# Redesigning a nanobody against a bacterial CPCC domain protein

The target was a bacterial cysteine-rich CPCC domain-containing protein.

Target sequence: MTTPADCPDYPCRVCGYDLEEPPWGPDDASPSYLICDCCGAEAGLDDLDRAAATHYRDKWLADGASWFDPRARPPDWDVQAQLACVPPGFRAL

Starting nanobody, numbered sequentially along its chain: QVQLVESGGGLVQAGGSLRLSCAASGRTDLLAAMGWFRQAPGKERESVAAITLAGGSTHYADSVKGRFTISRDNSKNTVYLQMNSLKPEDTAVYYCAAGLATLIYLEELYDYWGQGTQVTVSS

This is the structural model for those sequences.
């Protein structure tokens, strides 16, 4: 499956939010332990593999897709458009 | 945006079979789960069967276990409900639904719904 052309370079594996730096380093193998301002997932803990990312995302969606840092939420936020930017290997199982 | 189109409903005798289909179109790459719900007159809508689209995990209501089978077509974003050994109490409007989470038993996590298709089982 393809990622839309306007997705960020460094999407959160859980929710697709633009992390502005690589959550797993430039080689996608070295966790940064960044916490996503949107879903609250920690790179290296909550997003280790597809199953972990799916599990965290499910809980986050069930809680209403709440922002970890509400100050980061854009006024026209579209959760579905953002989820389209989740890397294909971390999309729902 | 996702659109869901059901087909395959109708009238059938008790003991008979029907196969419902639901085709999803639009932004279907976002969908994590699809399922079937039903609402009989005077009753609340209830889950019937659901499936995760990538992993193939399923859930069935106790009242349909062993009689109904949900399945999916990987290439066409279509789910099917094979309904065997139908009973008059299966009479209802059947709705296809789709959602972004794999918690397939939670109706509130299904964001997209079809128009519904009538299934009537005569005695």
């Amino acid at each position: 499956m393809t990622t839309p052309a306007d997705c960020p370079d460094y999407p959160c594996r859980v929710c697709g939010y633009d992390l502005e730096e690589p959550p797993w380093g430039p080689d996608d193998a070295s966790p940064s332990y960044l916490i996503c301002d949107c879903c609250g997932a920690e790179a290296g803990l909550d997003d280790l593999d597809r199953a972990a990312a799916t599990h965290y995302r499910d809980k986050w969606l069930a809680d209403g897709a709440s922002w970890f840092d509400p100050r980061a939420r854009p006024p026209d936020w579209d959760v579905q458009a953002q989820l389209a930017c989740v890397p294909p290997g971390f999309r729902a199982l | 945006q996702v659109q869901l189109v059901e087909s395959g409903g109708g009238l059938v005798q008790a003991g008979g079979s029907l196969r419902l289909s639901c085709a999803a179109s639009g932004r279907t790459d976002l969908l994590a789960a699809m399922g079937w719900f039903r609402q009989a007159p005077g009753k609340e809508r209830e889950s019937v069967a659901a499936i995760t689209l990538a992993g193939g995990s399923t859930h069935y209501a106790d009242s349909v276990k062993g009689r109904f089978t949900i399945s999916r077509d990987n290439s066409k974003n279509t789910v099917y409900l094979q309904m065997n050994s139908l009973k008059p109490e299966d009479t209802a409007v059947y709705y296809c639904a789709a959602g972004l989470a794999t918690l397939i038993y939670l109706e509130e996590l299904y964001d997209y719904w079809g128009q519904g298709t009538q299934v009537t089982v005569s005695s």

All structures and binding outcomes here came from computer prediction, not measurement.

## Round 1

The nanobody received A54N in CDR2 and L100H in CDR3. A54 had rested on the target's loop residue L93, and L100 on its helical Q80 and L83. Once both replacements were made, the binder was predicted to bind far more loosely, and they were dropped. No reliable pose emerged, perhaps because polar groups suited these leucine contacts poorly.

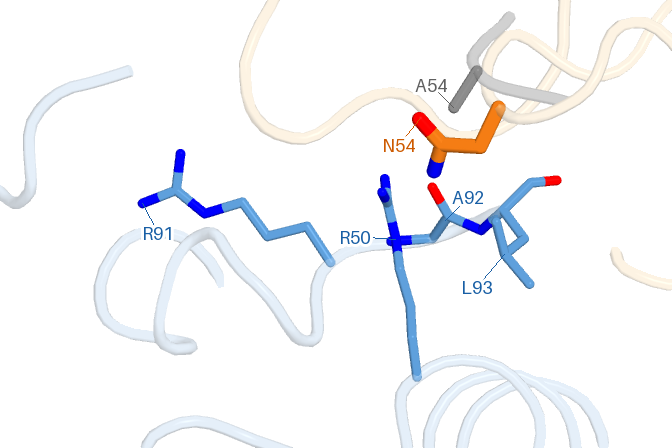
A54N overlaid on the earlier pose near target R50, R91, A92 and L93, with the old side chain gray, the new one orange and target residues blue. Dashes in these pictures mark polar contacts in a single prediction; the description keeps to bonds found in a majority of the models.

## Round 2

D29Q in CDR1 replaced a salt-bridge partner of target R91, and Y112F in CDR3 removed a hydroxyl from a residue hydrogen-bonded to target Q80. My guess from the predictions was that the pair strengthened binding, and it became the best design so far.

Q29 only grazed target M1, T2, P4 and R91, while F112 packed on Q80 and the binder's R27 gained contact with target A81. The added packing may have outweighed the lost polar bonds, though neither replacement was tested alone.

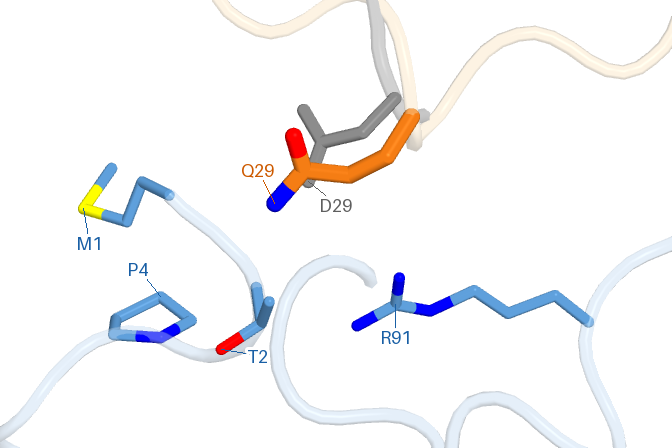
D29Q beside target M1, T2, P4 and R91.

## Round 3

A32L in CDR1 and T52A in CDR2 changed residues that had brushed target A92 and L93, respectively. In silico, affinity fell sharply, and neither was kept. The binding mode became uncertain. Such light contacts explained little, although leucine may have crowded the binder's own loops.

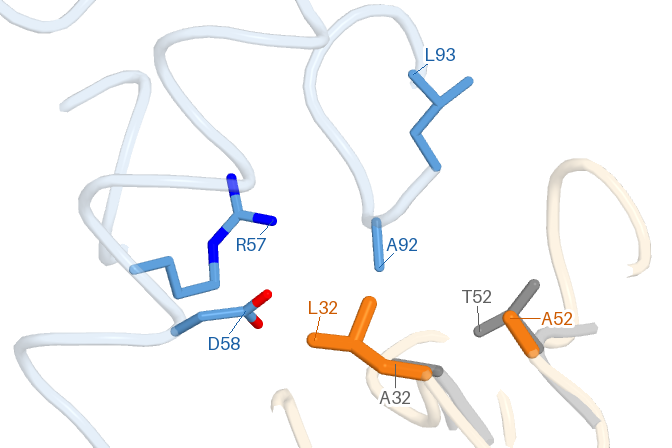
A32L and T52A overlaid on the earlier pose, with target R57, D58, A92 and L93.

## Round 4

This round combined R27L, T52W and A54D. R27, in CDR1, had hydrogen-bonded to the backbone of target Q80 and packed on A81; T52 had skimmed target L93, and A54 had leaned on it. The modelled complex seemed far more loosely bound, so the set was discarded.

No convincing pose remained. Leucine could not supply arginine's hydrogen bond, and extra bulk and charge beside L93 may have compounded the loss.

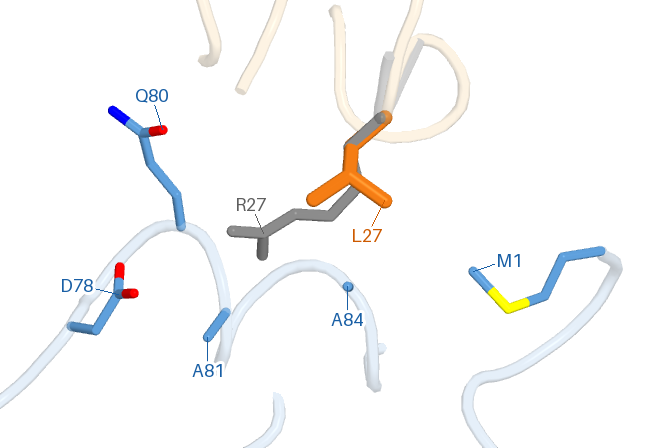
R27L overlaid on the earlier pose, with target M1, D78, Q80, A81 and A84.

## Round 5

Q29D restored the aspartate at the edge of the site, alongside T102S and L109Y in CDR3. T102 had hydrogen-bonded to target D58 through backbone and side chain, and L109 had packed on target A62. There was reason to expect much weaker binding, and the best design so far stood.

S102 kept the hydrogen bonds and Y109 still met A62, but D29 found no stable partner and the binder's R27 left target A81. The CDR1 changes may have mattered, but hardly explained so large a drop.

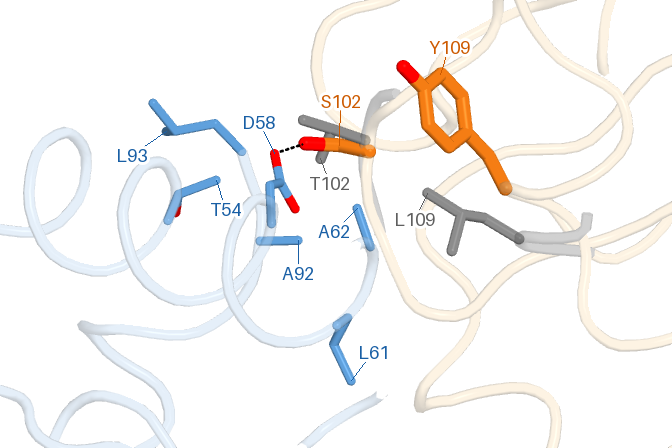
T102S and L109Y with target T54, D58, L61, A62, A92 and L93.

## Round 6

A32L returned with G55H in CDR2 and L109N. A32 and G55 had lain at the fringes of target A92 and L93, and L109 against target A62. The replacements rendered the binder far less sticky in the prediction and were abandoned. It could not be placed confidently, possibly because small loop residues had grown while a nonpolar contact turned polar.

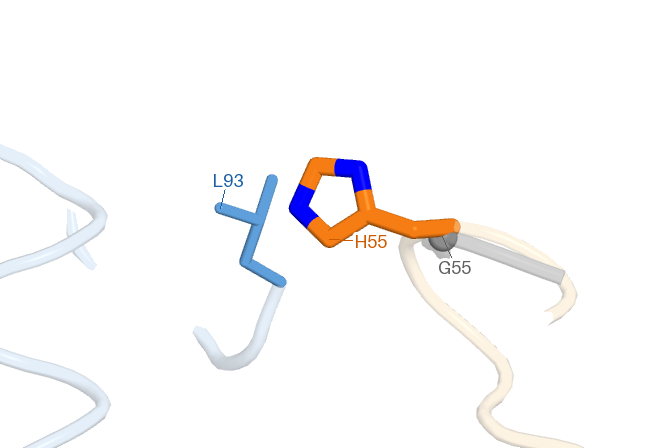
G55H overlaid on the earlier pose beside target L93.

## Round 7

Q29D and F112Y restored both starting residues, while L100W enlarged the binder's contact with target L83. Q29 had grazed target R91 and the N-terminus, and F112 had packed on target Q80. With these adopted, predicted binding was far looser, and they went no further.

The pose was unreliable. Since the starting design had docked with D29 and Y112, I suspected the bulky tryptophan.

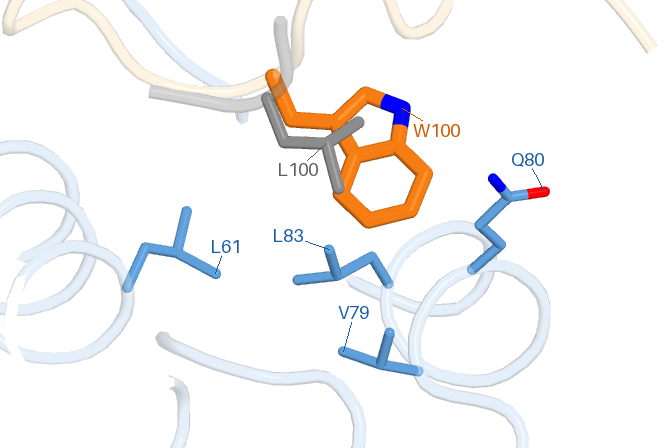
L100W with target L61, V79, Q80 and L83.

## Round 8

A101N and L103P altered CDR3, where A101 had packed on target D58 and L61, and L103 on D58. My reading of the prediction was that binding weakened greatly, so both were rejected. No dependable pose was found. Proline restricts the backbone and may have distorted the loop next to the binder's hydrogen-bonding T102.

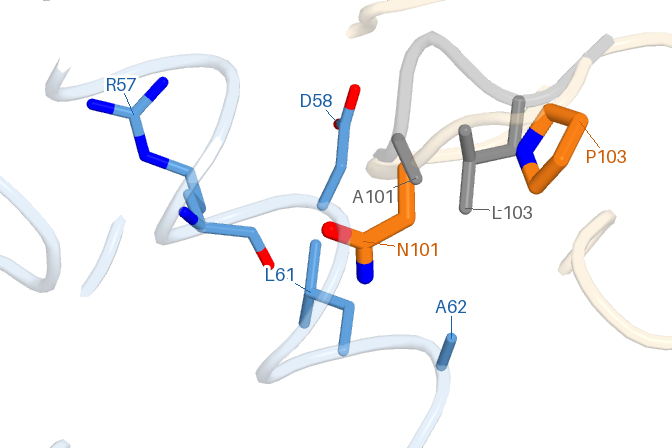
A101N and L103P overlaid on the earlier pose, with target R57, D58, L61 and A62.

## Round 9

L30I, L100R and L103E replaced leucines. L30, in CDR1, had covered target Q80, L83 and A84, while L100 met L83 and L103 met D58. Computed affinity dropped steeply, and the set was left behind.

The docking was unresolved. Arginine brought charge to a nonpolar contact, and glutamate could have repelled D58; both seemed likelier causes than the conservative isoleucine.

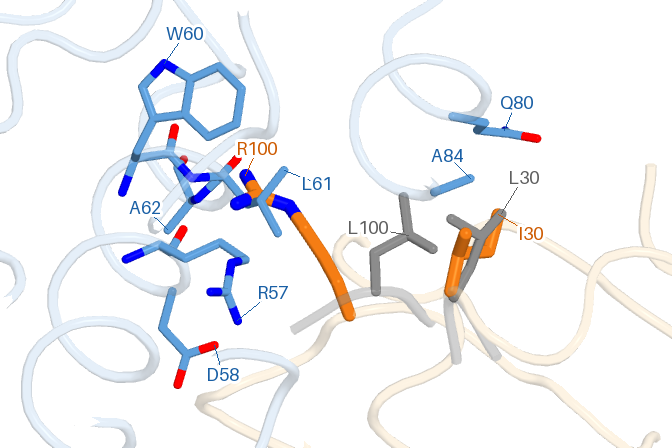
L100R and L30I overlaid on the earlier pose, with target residues including D58, L61, Q80 and A84.

## Round 10

L30F and A32D changed CDR1, where L30 had sat on target Q80, L83 and A84, and A32 just reached target A92. The predicted complex seemed much more loosely bound, and neither was retained. Without a trustworthy pose, I could only suspect an awkwardly fitting ring or a partly buried carboxylate.

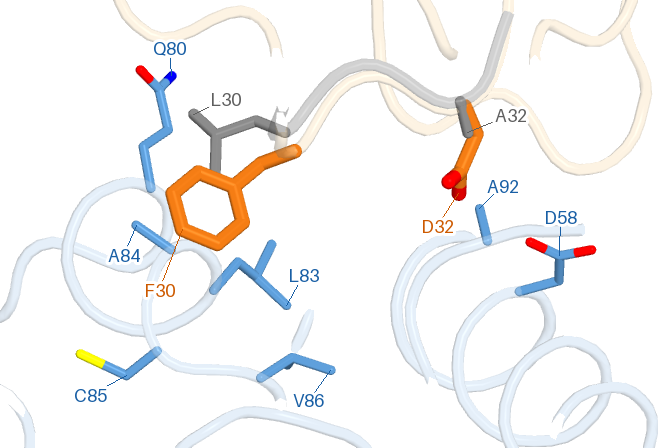
L30F and A32D overlaid on the earlier pose, with target residues including Q80, L83, A84 and A92.

## Round 11

A54S added a hydroxyl to the residue resting on target L93, and L103A shortened the one packed on target D58. Binding was expected to be far weaker, so the pair was set aside.

S54 kept L93 and gained a hydrogen bond to target R50. However, A103 scarcely reached D58, the binder's A101 lost its packing there, and its R27 left target A81. The new bond apparently could not offset the lost packing.

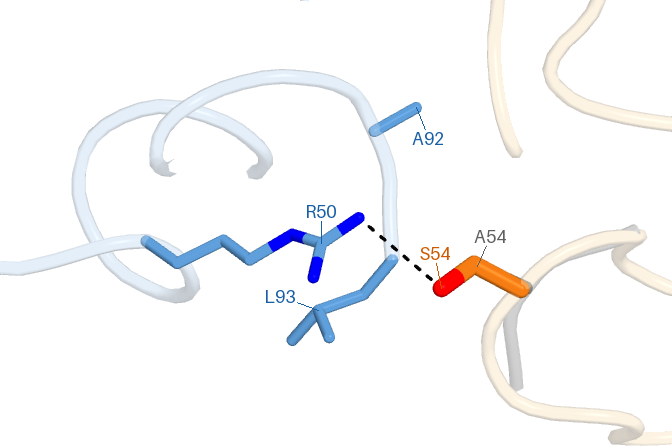
A54S with target R50, A92 and L93.

## Round 12

L100F, L103Y and F112Y changed the CDR3 residues lying on target L83, D58 and Q80, respectively. They made the modelled binder much less sticky and were not carried forward. No clear binding mode survived, perhaps because rigid rings could not fit where the leucines had.

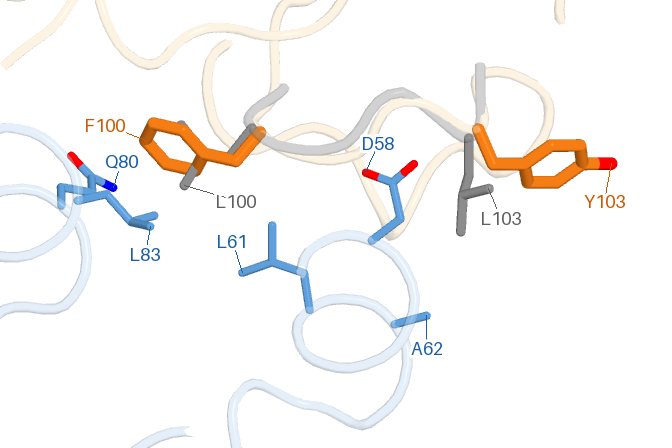
L103Y and L100F overlaid on the earlier pose, with target D58, L61, A62, Q80 and L83.

## Round 13

A101I enlarged the residue against target D58 and L61, and F112Y returned a hydroxyl to the ring on target Q80. Once changed, the binder was predicted to hold far more loosely, and both were discarded. Its placement was uncertain. Tyrosine had been compatible with the starting pose, so isoleucine may have been too large.

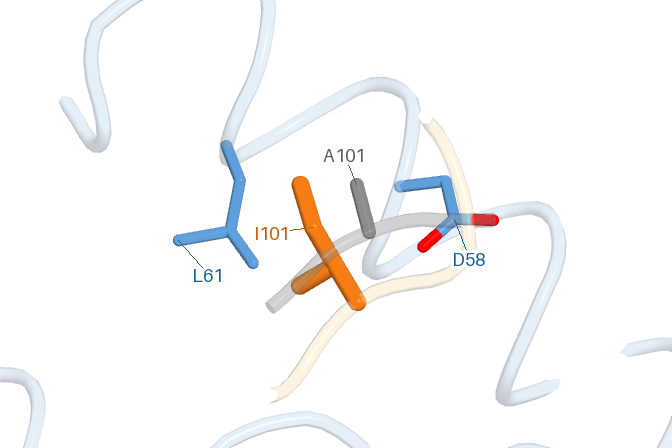
A101I with target D58 and L61.

## Round 14

L100A, T102I and L109S altered the binder's packing on target L83, hydrogen bonding to D58 and contact with A62, respectively. My guess from the modelling was much weaker binding, and none was kept. No credible pose appeared. Isoleucine lacked the hydroxyl for D58, and the smaller residues probably surrendered packing.

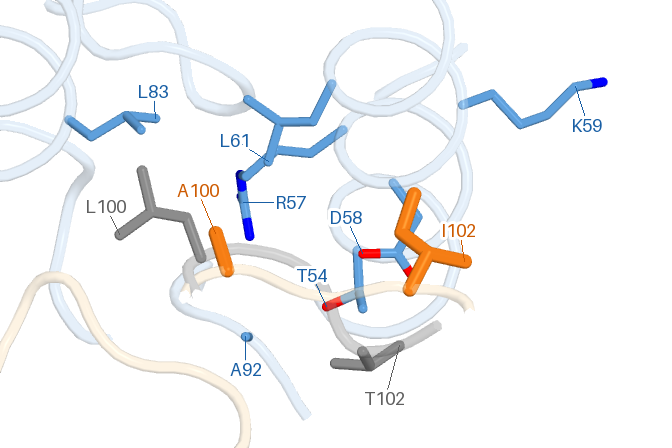
T102I and L100A overlaid on the earlier pose, with target residues including D58, L61 and L83.

## Round 15

L30M, T102S and L109V replaced the residue on target Q80, L83 and A84, the hydrogen-bond partner of D58, and the contact with A62. In silico, affinity fell, so the best design so far remained.

S102 and V109 preserved their contacts, while M30 traded target Q80 for R91. The binder's R27 moved from A81 to Q80, its F112 lost Q80, and its Q29 hydrogen-bonded to the backbone of target T2. This rearranged packing may have fitted less well, although T102S, shared with round 5, could also have contributed.

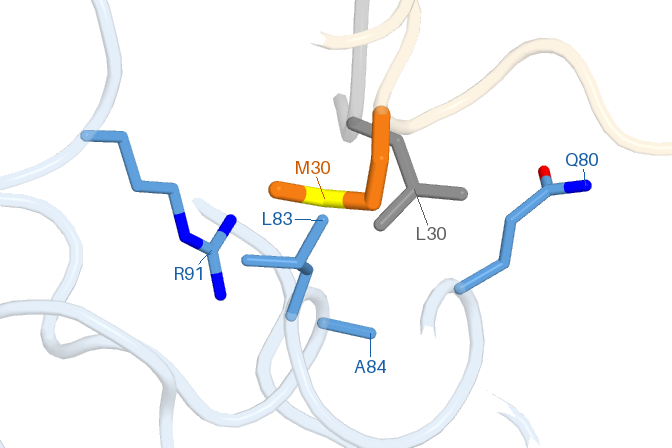
L30M with target Q80, L83, A84 and R91.

## Round 16

L30I was combined with A101T and F112E. L30 had covered target Q80, L83 and A84, A101 had met D58 and L61, and F112 had rested on Q80. The predicted complex seemed more tightly bound, and this became the best design so far.

I30 and T101 kept their predecessors' partners, E112 only brushed Q80, and the binder's L100 eased off target L83. These branched side chains may have fitted more snugly, but the contacts did not explain the gain or single out a replacement.

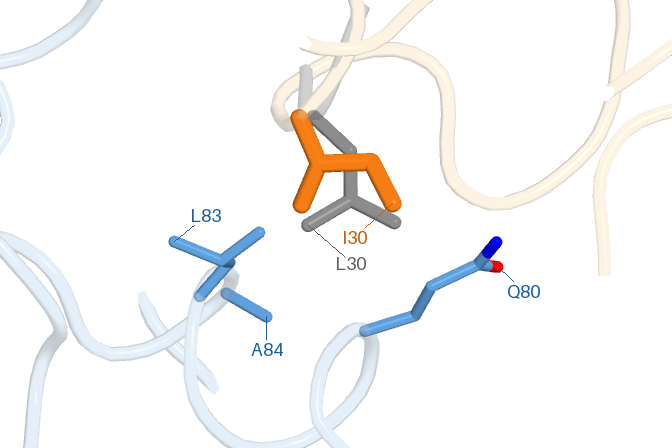
L30I with target Q80, L83 and A84.

## Round 17

L100K and L103E introduced charges into CDR3. L100 now lay lightly against target D58, L61, Q80 and L83, while L103 still packed on D58. There was reason to expect far weaker binding, and both were rejected. As in round 9, no reliable pose remained, consistent with glutamate repelling D58 or a positive charge sitting badly near the target's leucines.

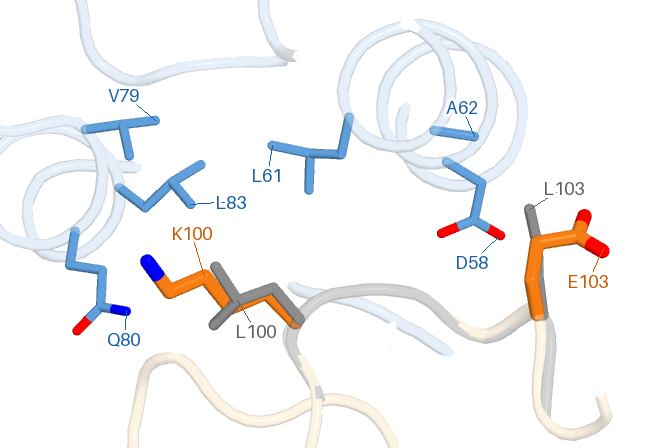
L100K and L103E overlaid on the earlier pose, with target D58, L61, A62, V79, Q80 and L83.

## What the predictions favored

The best design overall came from round 16 and differed from the start by D29Q, L30I, A101T and Y112E. It had a confidently modelled interface and was predicted to bind far better than the starting nanobody.

Final sequence: QVQLVESGGGLVQAGGSLRLSCAASGRTQILAAMGWFRQAPGKERESVAAITLAGGSTHYADSVKGRFTISRDNSKNTVYLQMNSLKPEDTAVYYCAAGLTTLIYLEELYDEWGQGTQVTVSS

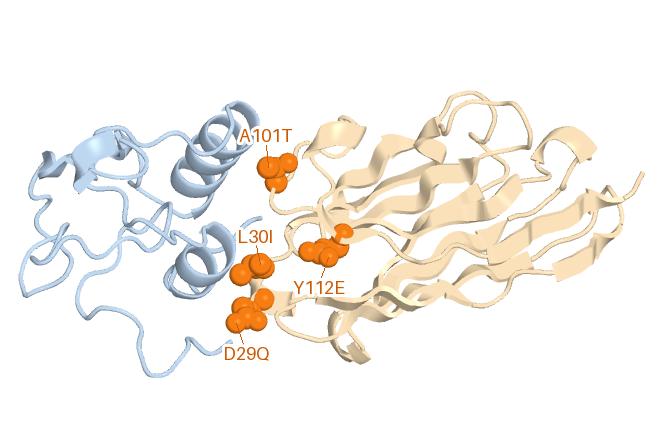
The final complex, with the target pale blue, the binder pale orange and side chains differing from the start as orange spheres.

The predictions favored close packing on two helical patches. CDR1 covered target Q80, A81, L83 and A84 with R27 and a branched aliphatic residue, I30. CDR3 met target D58, L61 and A62 with a compact T101, the hydrogen-bonding backbone and hydroxyl of T102, and leucines at 103 and 109. At the target's loop, the binder's small A54 rested on L93 and its Q29 on R91. Neither the starting salt bridge at binder position 29 nor an aromatic ring at 112 was required.

The predictions argued against replacing the binder's L100 or L103, especially with charges or rings, and against enlarging its small residues at 32, 54 and 55, or taking 101 beyond threonine in size. Because every replacement came with others, these preferences remained inferences from combinations.